The target is the YozE SAM-like domain-containing protein from Virgibacillus.

Target sequence: MVIKNSATLSRDYFQSYFKLRMNTLGCSLDEARDQTYEKFFGENEERFGKATYVHFLEAYEEMSEEIDKR

Starting minibinder sequence: QEEEIREQLRILAKGFGDEGFEGLESLFEELIEKGNLDLAMKIAKIIMEIYYKDSDDRYYFYEYIMAFLRILFENGLYEQAEEVLEIAREEQ

Predicted starting complex, target first:
């Protein structure tokens, strides 16, 4: 039992986290996604609830589409 | 670029408790491991500024301070640890 409602991270959180990692570590979007997955979900995809994992996937998909449209 | 990074940090700092904390702690540690000390310290100072100015509850301000100090001490970065302590004292 961690923190009931506060265990959910938003799509905006992951989008900002990917951008921050890309800007500070110089990695690609795909690298940011893989590193974030290992850190947050590597042991258990439901560590922060199913909604959080869905938000992570949505953030990646949205940013990937934005890059591809450029 | 500094303004974009500052905005990203502001959004992450509002990212809901322990989980938001974990993401930024990890980034600080990774920057230290890569040898990017100047950027790591800049980010730590911005985070402390955000939680000092924007938080009704200073709980995460102190949580970040303790995490940064632990990581700095583990890496032998004692001058940087003193800098964090000085900022924490002045923000009280």

None of these binders was made or tested; their structures and binding outcomes are all computed predictions.

## Mutant 1: L31W

The L31W mutant's predicted affinity was about the same as that of the starting design, which remained the current lead. In the binder's second helix, leucine had rested against target T24 and L25. Tryptophan kept both, reached target L20 and hydrogen-bonded to T24. However, binder I5 and I43 lost contact with that threonine, which may have offset the gains.

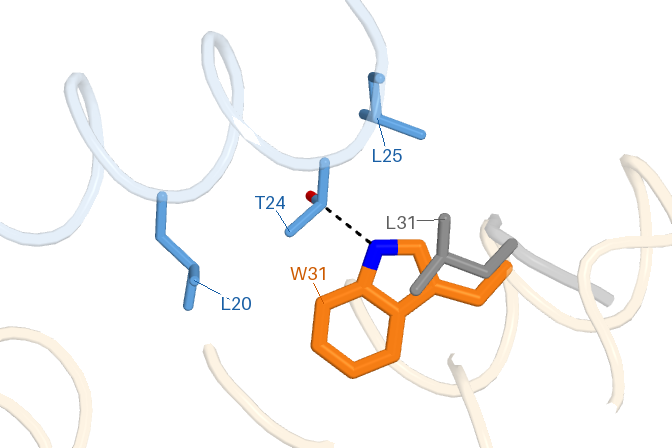
L31W beside target L20, T24 and L25, with the old side chain gray, the new one orange and target residues blue. Dashes in these pictures mark polar contacts in a single prediction; the discussion ignores those that don't recur across predictions.

## Mutant 2: L12M

Carrying L12M, the binder was predicted to attach more firmly, and it became the current lead. This first-helix position lay against target Y13, S16 and Y17 both before and after the swap, while binder G20 gained a backbone hydrogen bond to target Y13. Flexible, unbranched methionine may have settled more easily against the tyrosines.

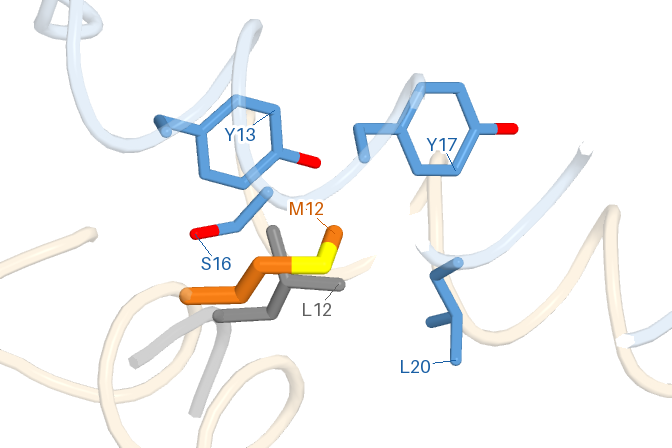
L12M with target Y13, S16, Y17 and L20.

## Mutant 3: I11L, D18R and L24F

Together, I11L, D18R and L24F left predicted binding essentially as it was, and none was kept. Binder I11 had touched target D12 and S16, whereas leucine only grazed S16. Position 18 had no lasting contact either way, and position 24 lost a faint one with target L20. Binder M12 now reached that leucine, perhaps compensating.

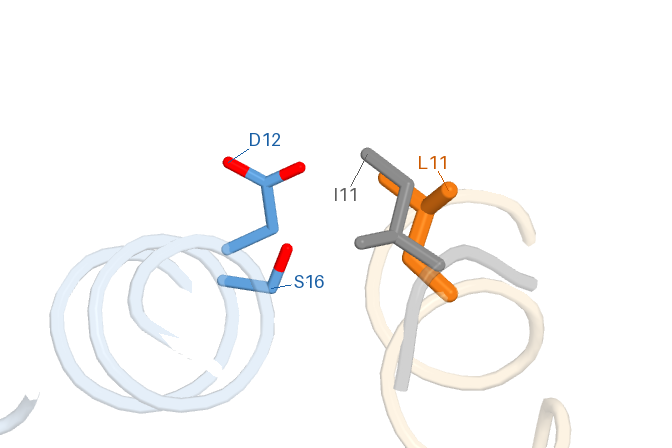
I11L beside target D12 and S16.

## Mutant 4: G23D, L27V and D57L

Computed binding strength with G23D, L27V and D57L seemed level with the current lead, which stayed in place. Binder G23 had made a backbone hydrogen bond to target Y17. Aspartate instead lay against target Y17 and F40, hydrogen-bonded to Y13 and formed a salt bridge with K39. Shortening binder L27 to valine left only glancing contact with target L20 and L25, and loop position 57 stayed off the interface.

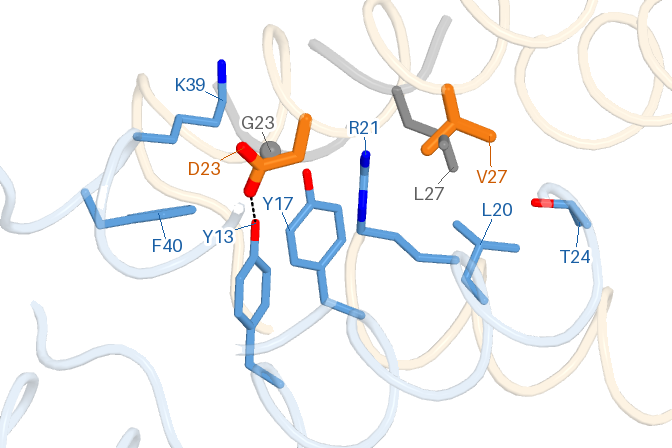
G23D and L27V among target Y13, Y17, L20, R21, T24, K39 and F40.

## Mutant 5: G23D

The predicted verdict on G23D alone was roughly unchanged binding, so it was not carried forward. Aspartate again bonded to target Y13 and K39, but binder G20 lost its hydrogen bond to target Y13, and binder E22 its salt bridge to target R47. Those losses, and the cost of stripping water from a charge, may have cancelled the benefit.

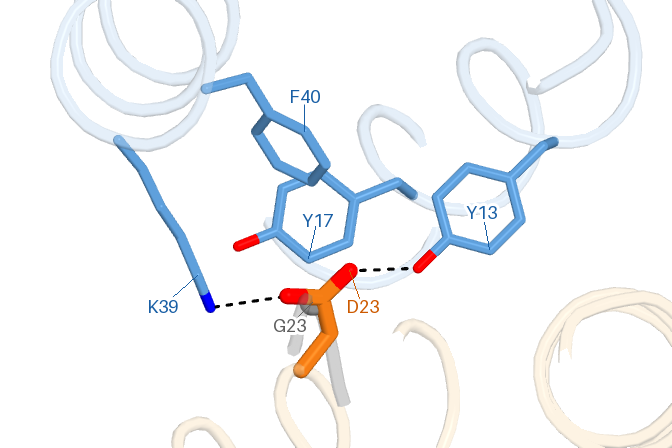
G23D with target Y13, Y17, K39 and F40.

## Mutant 6: I5T and M12I

With I5T and M12I, modelled affinity was lower than the current lead's, and both were dropped. Binder I5 had leaned on target L20, which the smaller, more polar threonine scarcely reached. Isoleucine at 12 kept methionine's partners and added target L20, but the hydrogen bond from binder G20 to target Y13 disappeared. Weaker nonpolar contact at 5 or a stiffer, branched side chain at 12 could have been responsible.

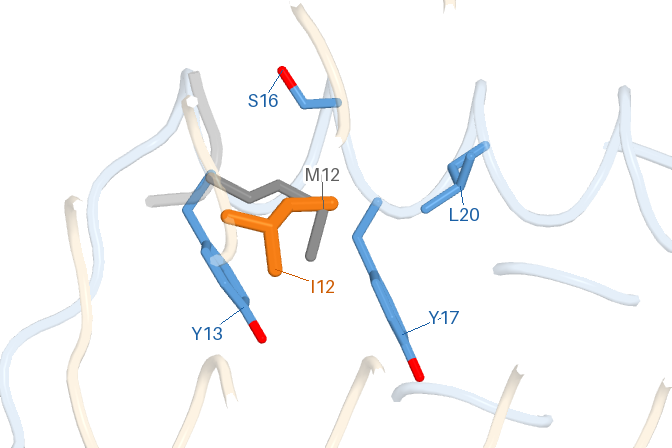
M12I against target Y13, S16, Y17 and L20.

## Mutant 7: L9K and I11V

Carrying L9K and I11V, the binder was expected to attach far less firmly, and the current lead stood. Binder L9 had contacted target L20, and binder I11 had contacted target D12 and S16. The mutant could not be placed reliably on the target, so its contacts are unknown. Putting a charge against a leucine is a plausible cause, although the swaps were not separated.

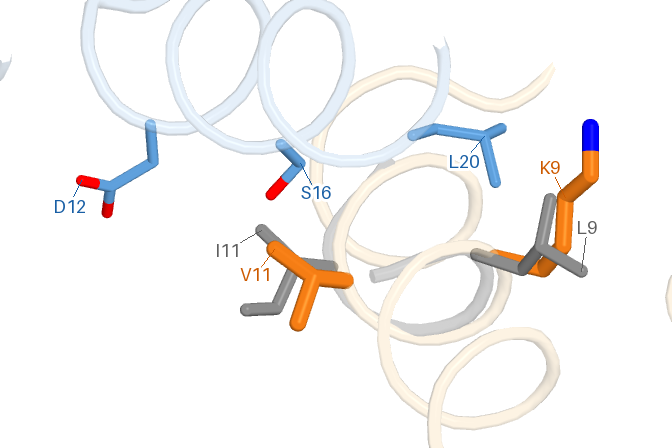
I11V and L9K with target D12, S16 and L20.

## Mutant 8: Q8N and L9I

What Q8N and L9I did was boost predicted binding, making this mutant the current lead. Glutamine had touched target K19 and L20 and hydrogen-bonded to the L20 backbone. The shorter asparagine still touched both but bonded to target S16 instead. Isoleucine at 9 preserved the nonpolar contact with target L20. The pair may have seated the first helix better, though neither swap can be credited alone.

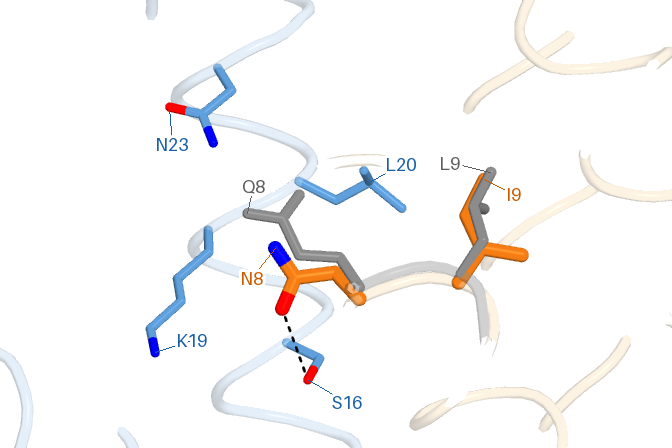
Q8N and L9I beside target S16, K19, L20 and N23.

## Mutant 9: I9F

Predicted binding strength for I9F was far lower than for the current lead, so isoleucine stayed. Phenylalanine still met target L20, but binder L27 lost that residue and binder I5 lost target T24. The ring probably took up too much room for its neighbours to fit, suggesting that size mattered here as well as hydrophobicity.

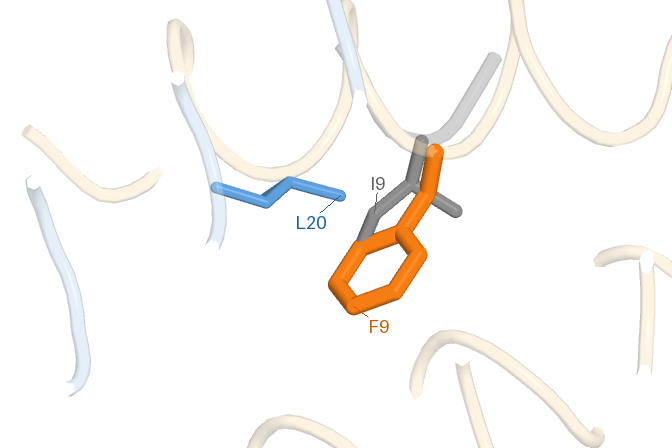
I9F against target L20.

## Mutant 10: L39N

The computed verdict on L39N was essentially unchanged binding, and the current lead was retained. In the binder's third helix, leucine had rested on target T24. Asparagine kept that contact and added a hydrogen bond to the threonine's backbone. Such a bond replaces one to water, which may explain why it brought little net gain.

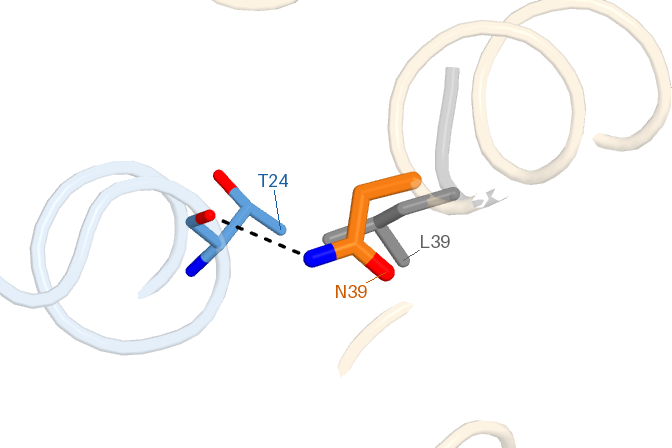
L39N beside target T24.

## Mutant 11: M12E, G20I and S26L

With M12E, G20I and S26L, predicted affinity fell far below the current lead's, and the swaps were discarded. Glutamate kept methionine's partners and hydrogen-bonded to target Y13 and the Y17 backbone, but burying its charge may have cost more than the bonds repaid. Isoleucine at 20 replaced a backbone hydrogen bond to target Y13 with packing, while position 26 still touched target K39. Binder I5, N8 and I11 also lost contacts, hinting at a disturbed first helix.

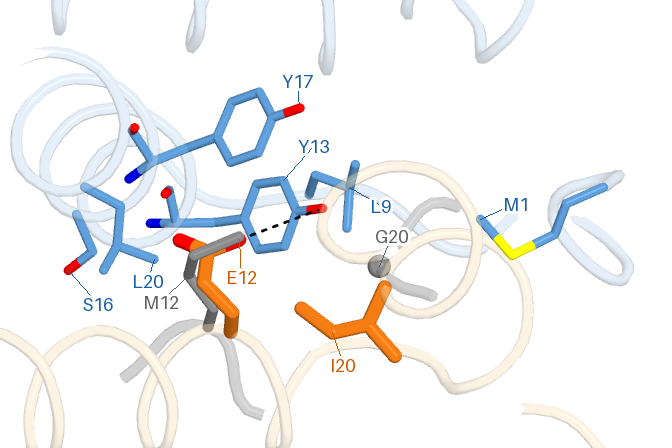
M12E and G20I with target M1, L9, Y13, S16, Y17 and L20.

## Mutant 12: I9M and L27Y

Carrying I9M and L27Y, the binder was predicted to hold far less firmly, and neither swap was kept. Methionine still contacted target L20. Tyrosine retained leucine's contacts with target L20 and L25 and hydrogen-bonded to T24, while binder L31 lost touch with that threonine. Crowding by the ring is possible, but these modest changes do not explain so large a drop.

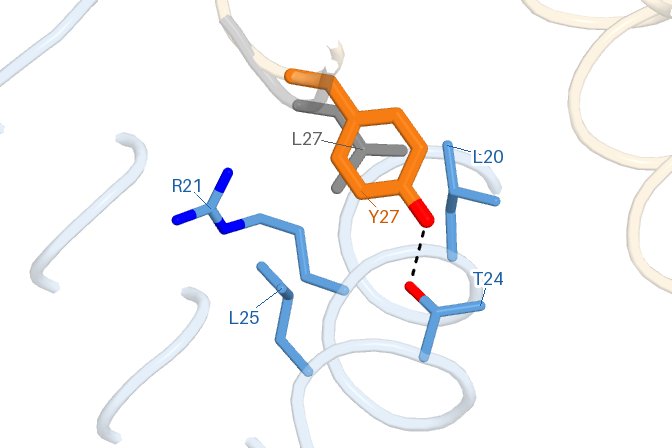
L27Y among target L20, R21, T24 and L25.

## Mutant 13: G23T, N36R and L39N

Together, G23T, N36R and L39N raised predicted binding, and all three entered the current lead. Threonine replaced glycine's backbone bond to target Y17 with a hydrogen bond to target Y13 and contacts with Y17 and K39. At loop position 36, asparagine had only brushed target T24, whereas arginine lay along target L25 and bonded to its backbone. Binder N39 again bonded to the backbone of target T24, and binder F16 gained contact with target L9 and Y13.

Since L39N alone had changed little, the gain probably needed at least one of the other swaps.

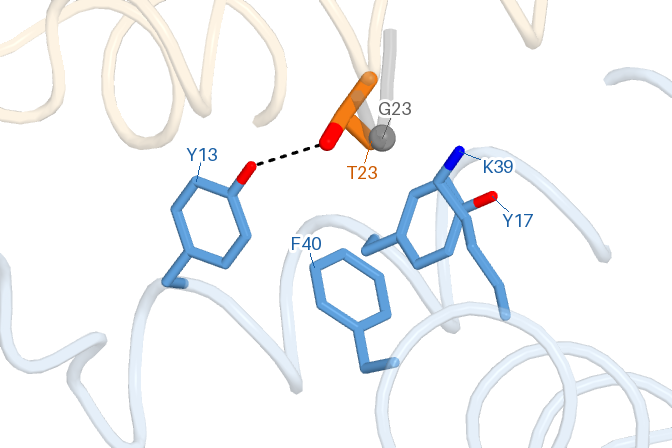
G23T with target Y13, Y17, K39 and F40.

## Mutant 14: E19L, L27F and E30D

Modelled binding strength with E19L, L27F and E30D was far lower than for the current lead, which was kept. Leucine at 19 still touched target L9 and F48, but the backbone hydrogen bond to target Y13 was gone. Position 27 spread from target L20 onto Y17, R21 and T24. Aspartate at 30 kept the salt bridge to target R21 but no longer reached L25. As in mutant 12, a ring at 27 may have crowded the site, though it was never tried alone.

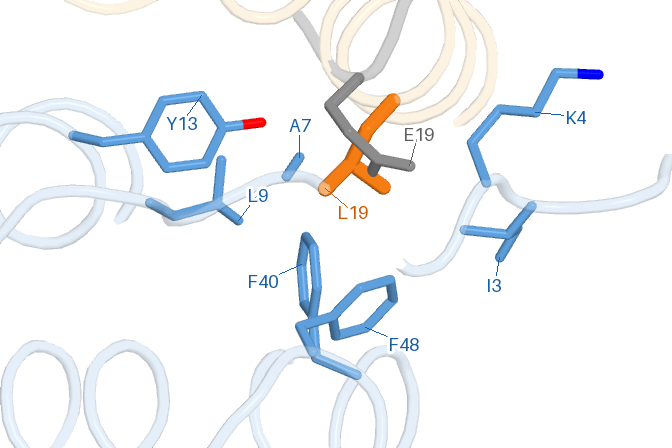
E19L with target I3, K4, A7, L9, Y13, F40 and F48.

## Mutant 15: G15E

The predicted verdict on G15E was reduced binding, so glycine stayed. This loop position had made no lasting contact, and glutamate added hydrogen bonds to target S10 and contact with Y13. Meanwhile, binder E19 lost its hold on target L9 and Y13, and binder N8 lost target L20. Glycine permits backbone shapes that other residues resist, so replacing it may have shifted the loop and its neighbours.

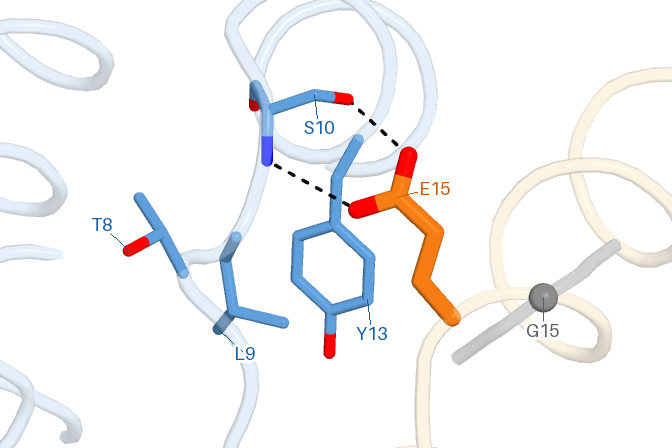
G15E beside target T8, L9, S10 and Y13.

## Mutant 16: E19Q and S26D

With E19Q and S26D, computed affinity appeared about the same as the current lead's, and neither was adopted. Glutamine preserved glutamate's contacts with target L9 and F48 and its backbone bond to Y13, suggesting that the charge was dispensable. Aspartate at 26 turned a faint contact with target K39 into a salt bridge, with no evident net benefit.

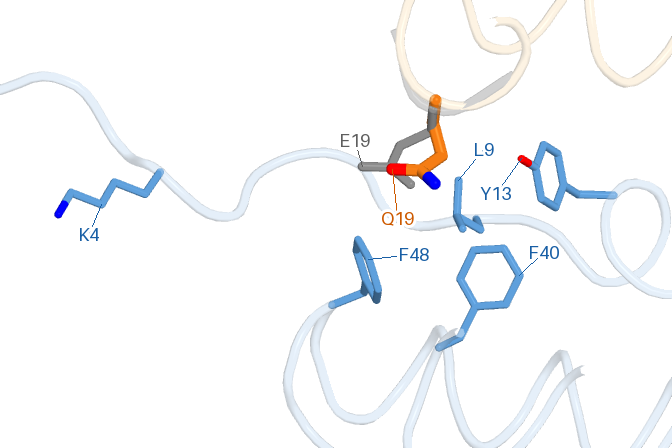
E19Q with target K4, L9, Y13, F40 and F48.

## Mutant 17: I5V, G20A and T23D

Carrying I5V, G20A and T23D, the binder was expected to attach about as firmly, leaving the current lead in place. Valine held on to target L20 but lost N23. Alanine made a backbone hydrogen bond to target Y13, which glycine had only skimmed. Aspartate kept threonine's links to target Y13 and Y17, reached F40 and paired with the charge of K39. Gains and losses may have balanced.

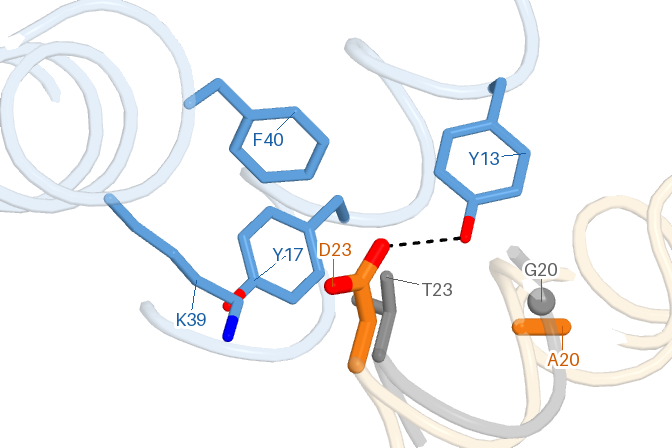
T23D and G20A beside target Y13, Y17, K39 and F40.

## Mutant 18: Q1F, E19Q and T23D

What Q1F, E19Q and T23D did was sharply reduce predicted binding, and the current lead stood. Position 1 lost its faint contact with target N23. Positions 19 and 23 both reached target F40, and aspartate again formed a salt bridge with target K39. Elsewhere, binder F16 lost target L9 and Y13, and binder I5 lost target N23, which may account for the drop. E19Q and T23D had each been tolerated in other combinations, so either Q1F or this particular grouping could have been the cause.

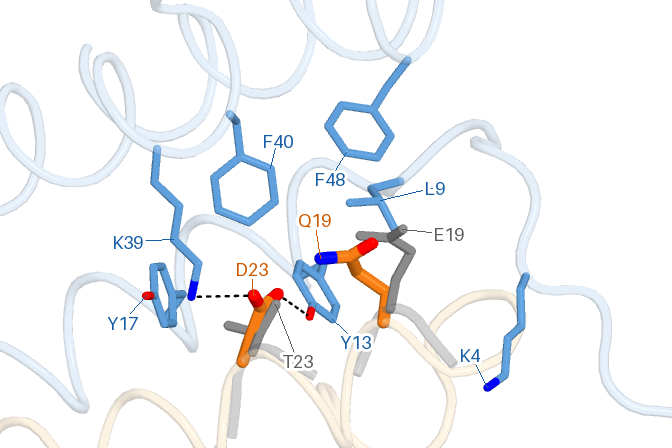
E19Q and T23D with target K4, L9, Y13, Y17, K39, F40 and F48.

## The final design

The best design was mutant 13, which combined Q8N, L9I, L12M, G23T, N36R and L39N. It was predicted to bind far better than the starting design, with a confidently modelled interface.

Final sequence: QEEEIRENIRIMAKGFGDEGFETLESLFEELIEKGRLDNAMKIAKIIMEIYYKDSDDRYYFYEYIMAFLRILFENGLYEQAEEVLEIAREEQ

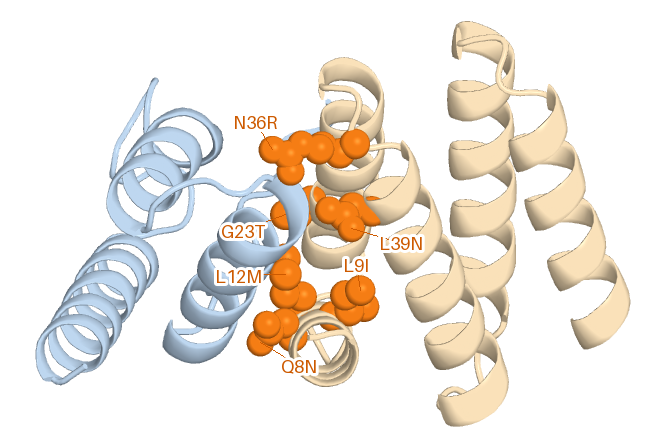
The whole final complex, with the target pale blue, the binder pale orange and side chains that differ from the start as orange spheres.

## What this target wants from a binder

The predictions favored medium-sized nonpolar side chains around target L20, T24 and L25, supplied by binder I5, I9, L27 and L31. Against target Y13, S16 and Y17 they favored methionine at binder position 12, the only improvement traced to a single swap.

Polar residues completed the best predicted interface, though their individual contributions were unresolved. These were a short amide at binder position 8, threonine at 23 bonding to target Y13, and binder R36 and N39 bonding to the target backbone at L25 and T24. Binder E30 paired with target R21, while binder F16 and E19 covered target L9 and Y13.

The predictions argued against phenylalanine at binder position 9 and glutamate in place of binder G15. Less directly, combined swaps warned against a charge at binder position 9 or 12 and an aromatic ring at 27. Extra hydrogen bonds and salt bridges, particularly salt bridges to target K39, often brought no predicted gain, so each new contact is best weighed against whatever it displaces.